Client: One arginine stands out on this target, a positively charged residue on a strand, and the starting antibody meets it with a glutamate. The target is the hypervirulence associated protein TUDOR domain-containing protein from Nocardia, perhaps one domain of it. Its sequence is: MGEVFAVGDRIEWWSDIDGGPAEPGDPGAKKHTGTVASVHRNPNDDRQVVAYLVTSRSGVAGTYTTTVRPDLHRPTAATS
The starting binder is an antibody Fv, a heavy and a light variable domain: VH: QVQLQQPGAELVKPGASVKMSCKASGYTSLFNKDTWVKQRPGQGLEWIGDIYQLFGIINYNEKFKSKATLTVDTSSSTAYMQLRSLTSEDSAVYYCARARETPFIIFYTMAYWGQGTSVTVSS VL: DIVLTQSPVSLAVSLGQRATISCRASESLLYYIHQLLYWYQQKPGQAPKLLIYRASKLESGIPARFSGSGSRTDFTLTIHPVEADDVATYYCQQTRQLPYTFGGGTKLEIK

In silico complex, binder last:
Amino acid sequence: MGEVFAVGDRIEWWSDIDGGPAEPGDPGAKKHTGTVASVHRNPNDDRQVVAYLVTSRSGVAGTYTTTVRPDLHRPTAATS
Amino acid sequence: QVQLQQPGAELVKPGASVKMSCKASGYTSLFNKDTWVKQRPGQGLEWIGDIYQLFGIINYNEKFKSKATLTVDTSSSTAYMQLRSLTSEDSAVYYCARARETPFIIFYTMAYWGQGTSVTVSS
Amino acid sequence: DIVLTQSPVSLAVSLGQRATISCRASESLLYYIHQLLYWYQQKPGQAPKLLIYRASKLESGIPARFSGSGSRTDFTLTIHPVEADDVATYYCQQTRQLPYTFGGGTKLEIK
Repeated sequence: MGEVFAVGDRIEWWSDIDGGPAEPGDPGAKKHTGTVASVHRNPNDDRQVVAYLVTSRSGVAGTYTTTVRPDLHRPTAATS
Repeated sequence: QVQLQQPGAELVKPGASVKMSCKASGYTSLFNKDTWVKQRPGQGLEWIGDIYQLFGIINYNEKFKSKATLTVDTSSSTAYMQLRSLTSEDSAVYYCARARETPFIIFYTMAYWGQGTSVTVSS
Repeated sequence: DIVLTQSPVSLAVSLGQRATISCRASESLLYYIHQLLYWYQQKPGQAPKLLIYRASKLESGIPARFSGSGSRTDFTLTIHPVEADDVATYYCQQTRQLPYTFGGGTKLEIK
């Protein structure tokens, strides 16, 4: 069970260099933050969010959009 | 392993339409991105468009926007492309391809390919 | 549209030697930290086969004698050593910007 986010929410998650799931402390794991741009639900169960499209910003790499999956990335609300 | 099955050949008349299929086997995901590519005999590859059903995203190359319609039947894991108002310029091999599933949407790889459907428009 | 220009159009290389194929983009293919450039091999009568993704990453099952390099607008596919099985046409492709586009292809032959 994970928290459900809405468009405009700031979330954070961890992933490896290829965008796969990672835990804090895993080798190569990096923390990401971003703003939810859209919410996508299971077409057969609209109570289940299966993906967020998230716009994120890196000071070095600039702005990017990626998929954050509740079942893989387990996003949480971003602090600050 | 993902396998994409396409019918081998379609013989059609000028002015008609054809709807071709791309059936995925051994694979079920909400995150499928299905891509279609045209190749005329002895010519290079041309991206027609793609469809990412979960996100409601369908992209067409403007060159094909009035020619092709992309759809997906998720219950049968089958992508479709319909070509309309066929002319001899539409005679080509049409490939479907599918991205390897990845959490980052920007990692579009056409990692899995069908064997292609050869469309011949005979007058 | 981003134009990808491949050179040479064709080349003939002796077995065991190095083949070098260039792909130049009309605009940078950089997105975030990734170079959105791909290489495919196509043999006559067959579908294209992915060799290299994101400019330099070797697809699973592809021999290590294939490698990719480059950044932004200039990219290279290298085959070393060339084997008889490598006779094919090679295409680069970008996914940085819609419409996605392919290079014109480079035909490799054994001399």
How does the arginine fit into the rest of the site?

Consultant: It is R69, in a salt bridge with H:E101. I use H: and L: for the binder's chains and no prefix for the target, and I count straight along each chain as shown. Around that pair, H:L30, H:F31, H:L54 and H:F55 cover a largely greasy patch at H40, P43, V50, A51 and L53. H:P103 and H:F104 reach G19, while L:Y32 rests on S58, A61 and Y64, and L:R54 forms a salt bridge with D18. All of this, structures and binding changes alike, is a model's prediction; nobody has observed it in an experiment.

Client: Start with the double mutant H:L54N + L:Y32R. One site is in the second heavy-chain loop, the other in the first light-chain loop.

Consultant: It comes out far behind the current lead, which is still the starting design. H:L54 sits against H40 and V50, and L:Y32 against S58, A61 and Y64; the model cannot place either replacement with confidence. Perhaps a polar and a charged side chain suit these surfaces poorly, but the pair doesn't show which one does the harm.

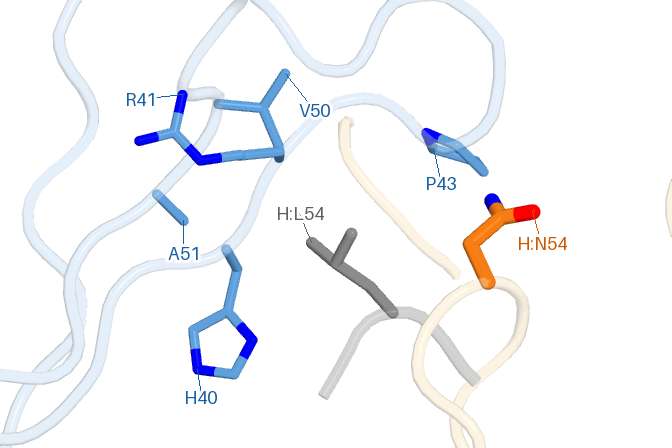
H:L54N beside target residues H40, R41, P43, V50 and A51, laid onto the earlier design's pose, with the old side chain gray, the new one orange and the target's residues blue. In every panel, a dashed line is a polar contact in that particular model; a bond that most other predictions lack is treated as absent in the text.

Client: What about H:L54I + L:Y32F, at the same two positions?

Consultant: Computed binding stays about where it was, so neither substitution is carried forward. H:I54 still touches V50, and its backbone hydrogen-bonds to H40. L:F32 keeps S58, A61 and Y64. Both replacements remain hydrophobic and similar in size to the originals, which probably explains the small effect.

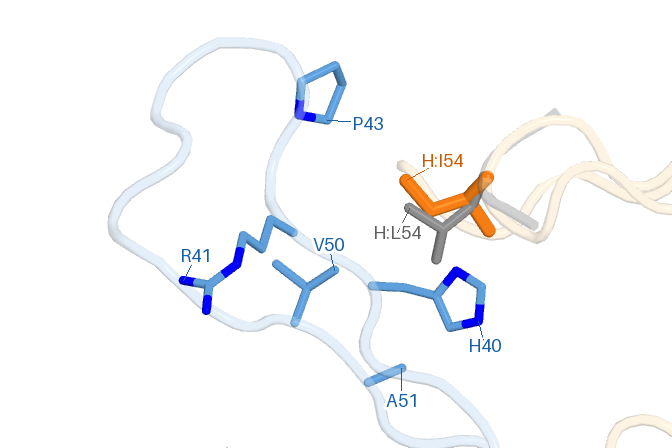
H:L54I beside target residues H40, R41, P43, V50 and A51.

Client: Now keep L:Y32F but pair it with proline: H:L54P + L:Y32F.

Consultant: This mutant falls far behind in the prediction. Neither new residue gets a trustworthy placement, so the former contacts with H40 and V50, and with S58, A61 and Y64, can't be relied on. L:Y32F also appears in the mutant that holds level, so suspicion falls on the proline, whose rigid backbone may not suit this loop.

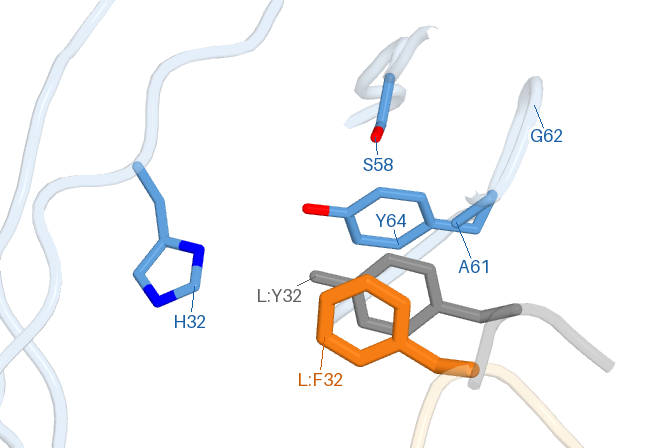
L:Y32F beside target residues H32, S58, A61, G62 and Y64.

Client: The next double mutant is H:F31K + H:L54E, with H:F31 in the first heavy-chain loop.

Consultant: Computed binding goes down by a large margin. H:F31 packs against V50, A51 and R69 in the current lead, and H:L54 against H40 and V50. The model settles on no reliable position for the lysine or the glutamate. Putting charges where two hydrophobic side chains meet V50 is a likely cost, though the two effects can't be separated.

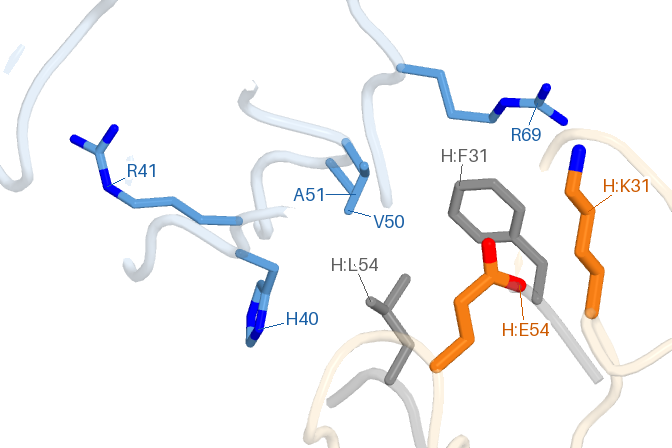
H:F31K and H:L54E beside target residues H40, R41, V50, A51 and R69.

Client: And H:T102S, in the third heavy-chain loop, next to the glutamate?

Consultant: It ranks level with the current lead, which stays unchanged. The threonine only grazes D18, and the serine makes no lasting contact with the target. With so little contact to lose, a small effect is unsurprising.

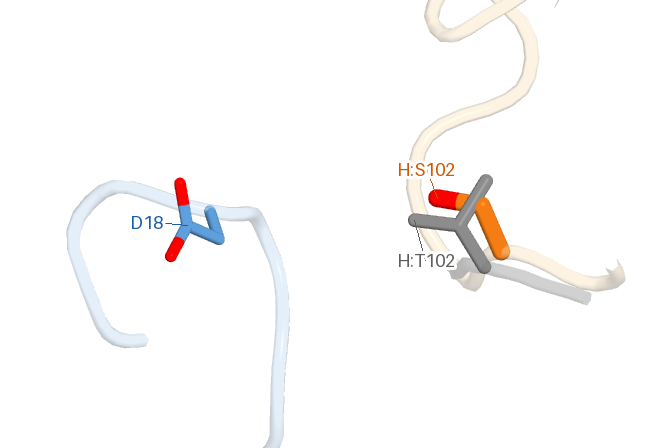
H:T102S beside target residue D18.

Client: Take H:L30T, back in the first heavy-chain loop.

Consultant: That one comes out behind, though not by the widest margins seen so far. H:L30 lies on P43 and V50, and the threonine holds neither. L:Y32 picks up H32, which evidently doesn't compensate. A shorter, more polar side chain probably covers this greasy spot less well.

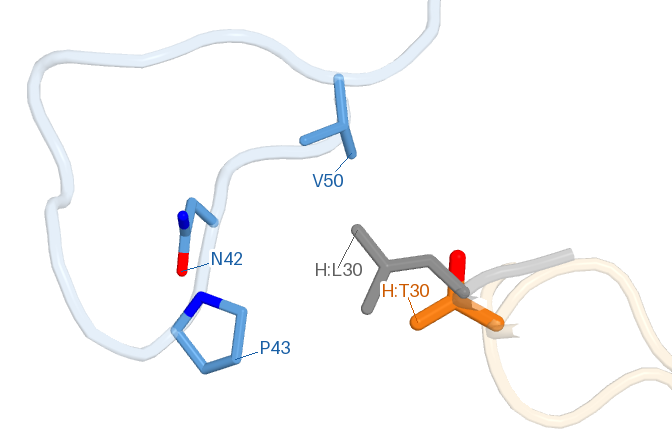
H:L30T beside target residues N42, P43 and V50.

Client: H:F55W swaps one aromatic side chain for a larger one in the second heavy-chain loop. How does it do?

Consultant: Far behind. H:F55 packs against H40, A51 and L53, while the tryptophan has no dependable pose. Both residues are aromatic, so the added bulk is the likelier problem.

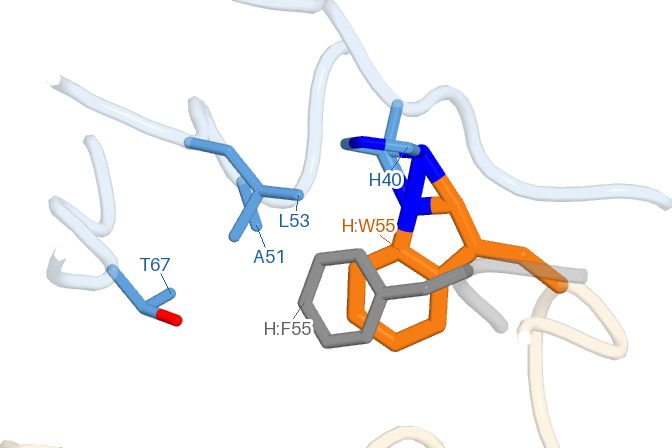
H:F55W beside target residues H40, A51, L53 and T67.

Client: Then H:I106F + H:T109E, both in the third heavy-chain loop. Neither original residue has a steady contact with the target.

Consultant: The pair comes out ahead, and both substitutions enter the current lead. The direct contacts don't explain why: H:F106 only skims T65, and H:E109 touches nothing steadily. Elsewhere, H:F55 gains T67. Since the two are never tried apart, neither can claim the credit.

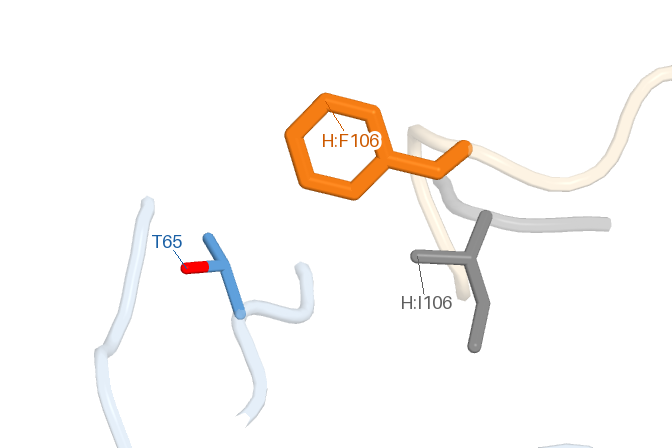
H:I106F beside target residue T65.

Client: On that new lead, what does H:L54G do?

Consultant: Computed binding drops steeply. In this lead, H:L54 packs on H40 and V50, and its backbone hydrogen-bonds to H40. The model has no confident position for the glycine. Glycine has no side chain to cover the hydrophobic surface, which is a plausible reason for the loss.

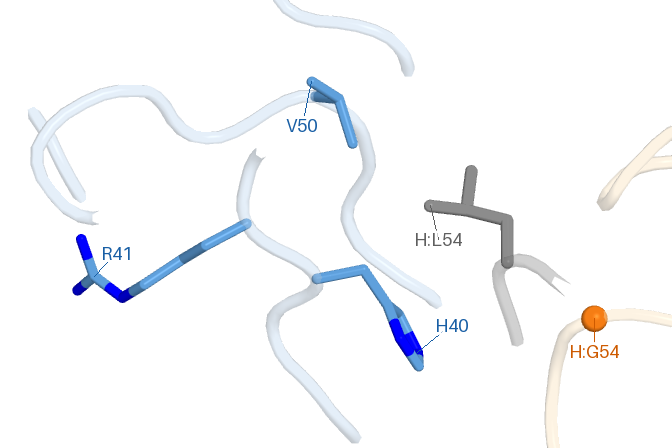
H:L54G beside target residues H40, R41 and V50.

Client: Now the glutamate that meets the arginine: H:E101L.

Consultant: The mutant ends up far behind. The salt bridge with R69 disappears, and the leucine finds no steady partner on the target. Other contacts go too: H:F55 with T67, H:I105 with L53, and L:H34 with I17. Leucine can't answer the arginine's positive charge, which likely accounts for much of the fall.

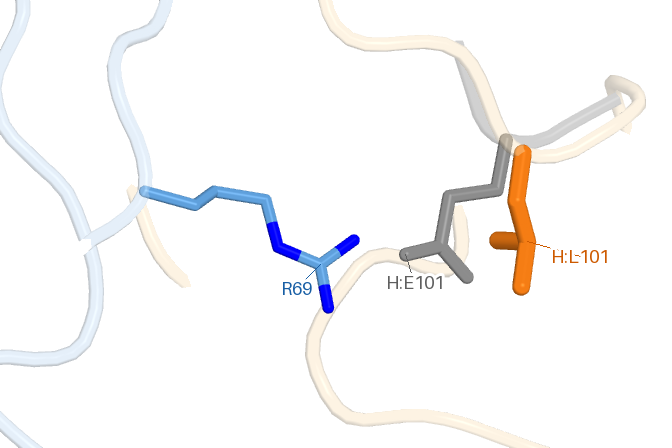
H:E101L beside target residue R69.

Client: H:P103F is two residues further along the same loop. The proline packs on G19 and H73, and its backbone hydrogen-bonds with T67.

Consultant: It comes out ahead and becomes the current lead. H:F103 keeps G19, H73 and the backbone bonding with T67, and adds G20, P21, R69 and L72. The one listed loss is a hydrogen bond from L:Y31 to the backbone of T65. The larger aromatic surface probably helps by covering more of the target.

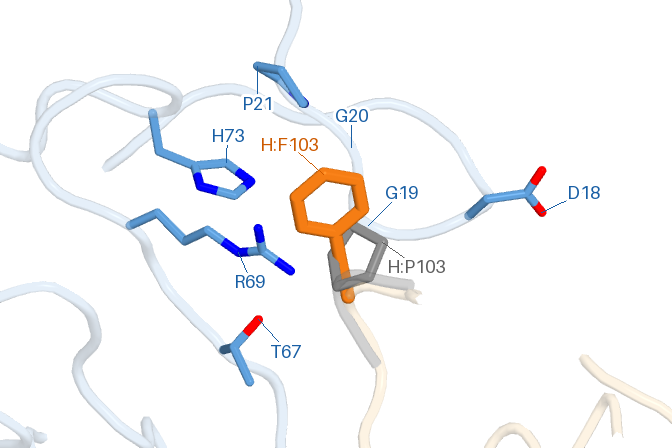
H:P103F beside target residues D18, G19, G20, P21, T67, R69 and H73.

Client: What happens with H:F55L + H:F103I, which replaces two phenylalanines with aliphatic side chains?

Consultant: A large step behind. H:L55 keeps H40 but loses A51, L53 and T67. H:I103 keeps only G19 and G20, giving up P21, R69, L72, H73 and the backbone bonds to T67. The light chain gains a hydrogen bond from L:Y31 to the backbone of T65 and a salt bridge between L:K57 and D18, yet the mutant still ranks far lower. Less aromatic surface is a reasonable explanation, shared between the two sites.

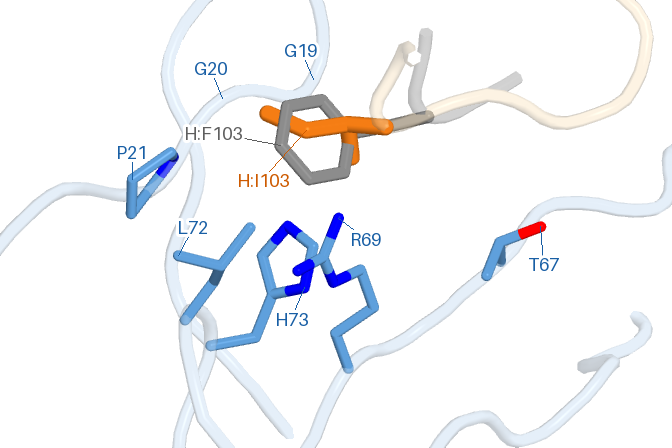
H:F103I beside target residues G19, G20, P21, T67, R69, L72 and H73.

Client: Return to H:L54, this time with an aromatic: H:L54F.

Consultant: The prediction puts it far behind. The phenylalanine still packs on H40 and V50, but the backbone hydrogen bond to H40 goes, and neighboring H:L30 loses N42, P43 and V50. New hydrogen bonds from H:F103, H:I105 and L:Y31 don't rescue it. The bulkier ring may be crowding H:L30 out.

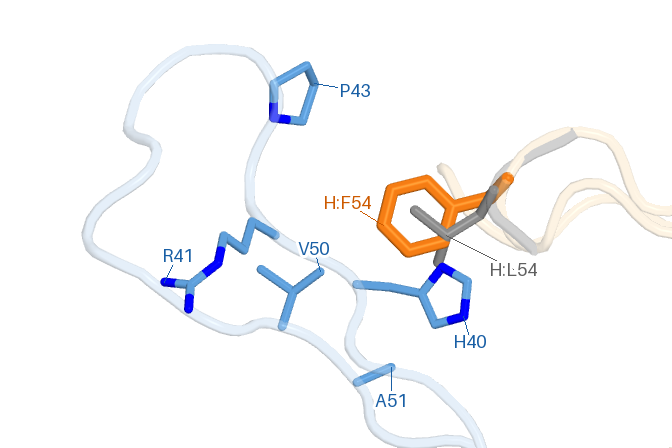
H:L54F beside target residues H40, R41, P43, V50 and A51.

Client: On the light chain, L:H34F. The histidine packs on I17 and hydrogen-bonds to its backbone.

Consultant: Computed binding goes up, and the substitution joins the current lead. The contacts leave this poorly explained: the hydrogen bond is gone, and L:F34 merely brushes I17 and D18. H:F103 gains a backbone hydrogen bond to T66, but that is a thin basis for a cause.

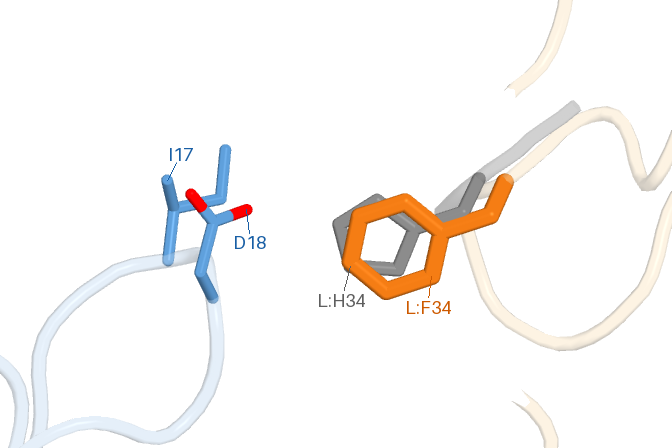
L:H34F beside target residues I17 and D18.

Client: Next is L:R54S, in the second light-chain loop, where the arginine pairs with D18.

Consultant: It comes out behind. The serine has no steady contact, so that salt bridge is lost. L:K57 forms one with D18 instead, while H:I105 lets go of T65. Serine carries no charge to offer the aspartate, and the lysine's substitute bridge apparently doesn't make up the difference.

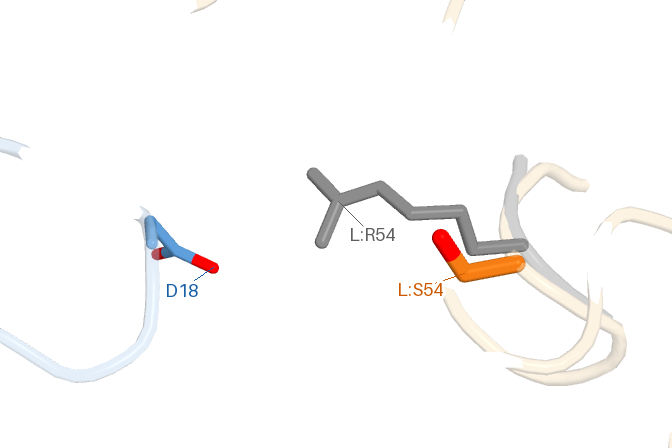
L:R54S beside target residue D18.

Client: And a long, charged side chain in place of the heavy-chain leucine, H:L54R?

Consultant: This mutant drops far behind the current lead. The arginine packs on P43 instead of H40 and V50, and the backbone bond to H40 is lost. H:L30 also loses P43 and V50, while L:Y31 regains its hydrogen bond to the backbone of T65. A long charged group is probably a poor match for this hydrophobic patch.

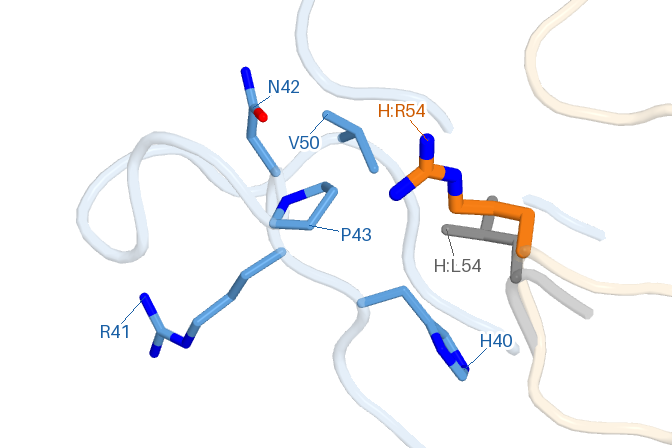
H:L54R beside target residues H40, R41, N42, P43 and V50.

Client: Then H:L54Y, which is aromatic but carries a hydroxyl.

Consultant: Also far behind. Tyrosine keeps its packing on H40 and V50, and its side chain hydrogen-bonds to the backbone of R41. Still, the backbone bond to H40 disappears and H:L30 loses V50. As with phenylalanine, size is the likely difficulty.

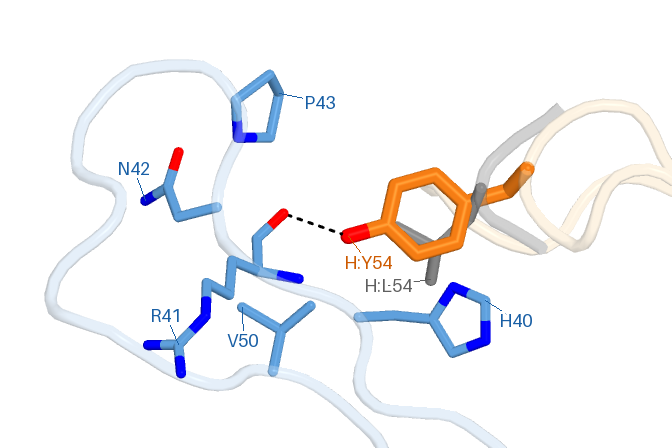
H:L54Y beside target residues H40, R41, N42, P43 and V50.

Client: So which design stands at the end?

Consultant: The lead carrying H:I106F, H:T109E, H:P103F and L:H34F. It comes out far ahead of the starting design in the prediction, with a confidently modelled interface. Whether it truly binds is unknown. Its sequence is: VH: QVQLQQPGAELVKPGASVKMSCKASGYTSLFNKDTWVKQRPGQGLEWIGDIYQLFGIINYNEKFKSKATLTVDTSSSTAYMQLRSLTSEDSAVYYCARARETFFIFFYEMAYWGQGTSVTVSS VL: DIVLTQSPVSLAVSLGQRATISCRASESLLYYIFQLLYWYQQKPGQAPKLLIYRASKLESGIPARFSGSGSRTDFTLTIHPVEADDVATYYCQQTRQLPYTFGGGTKLEIK

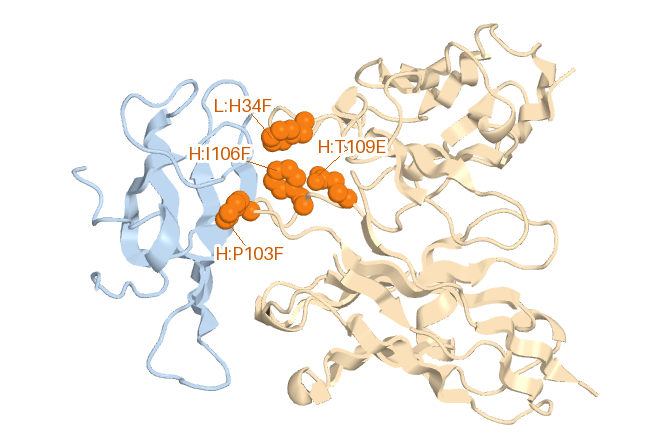
The whole final complex, with the target in pale blue, the binder in pale orange, and the side chains that differ from the start as orange spheres.

Client: What does this target want from a binder?

Consultant: The predictions favor a snug hydrophobic patch framed by charge pairs. Facing H40 and V50, they favor H:L54. Isoleucine there holds level alongside L:Y32F, while glycine, phenylalanine, tyrosine and arginine each fail alone; asparagine, proline and glutamate fail only in pairs, so their share is less certain. Nearby, H:L30 does better than threonine at covering P43 and V50. H:F55 is also favored: tryptophan does much worse, and leucine is doubtful because it is tried only with another change. Keeping H:F31 looks prudent, though its lysine is also tested only in a pair.

For charge, keep H:E101 for R69 and L:R54 for D18. H:F103 beats proline by reaching from G19 to H73, and isoleucine looks weaker there, again within a pair. Against S58, A61 and Y64, L:Y32 appears replaceable by phenylalanine; arginine in its place is suspect but not isolated. L:F34 is favored without a clear reason, as is the joint change to H:F106 and H:E109.

What to avoid is bulk or charge in place of H:L54, extra bulk in place of H:F55, and the loss of either salt bridge. A new contact elsewhere is no guarantee of repair: several mutants gain one and still fall behind.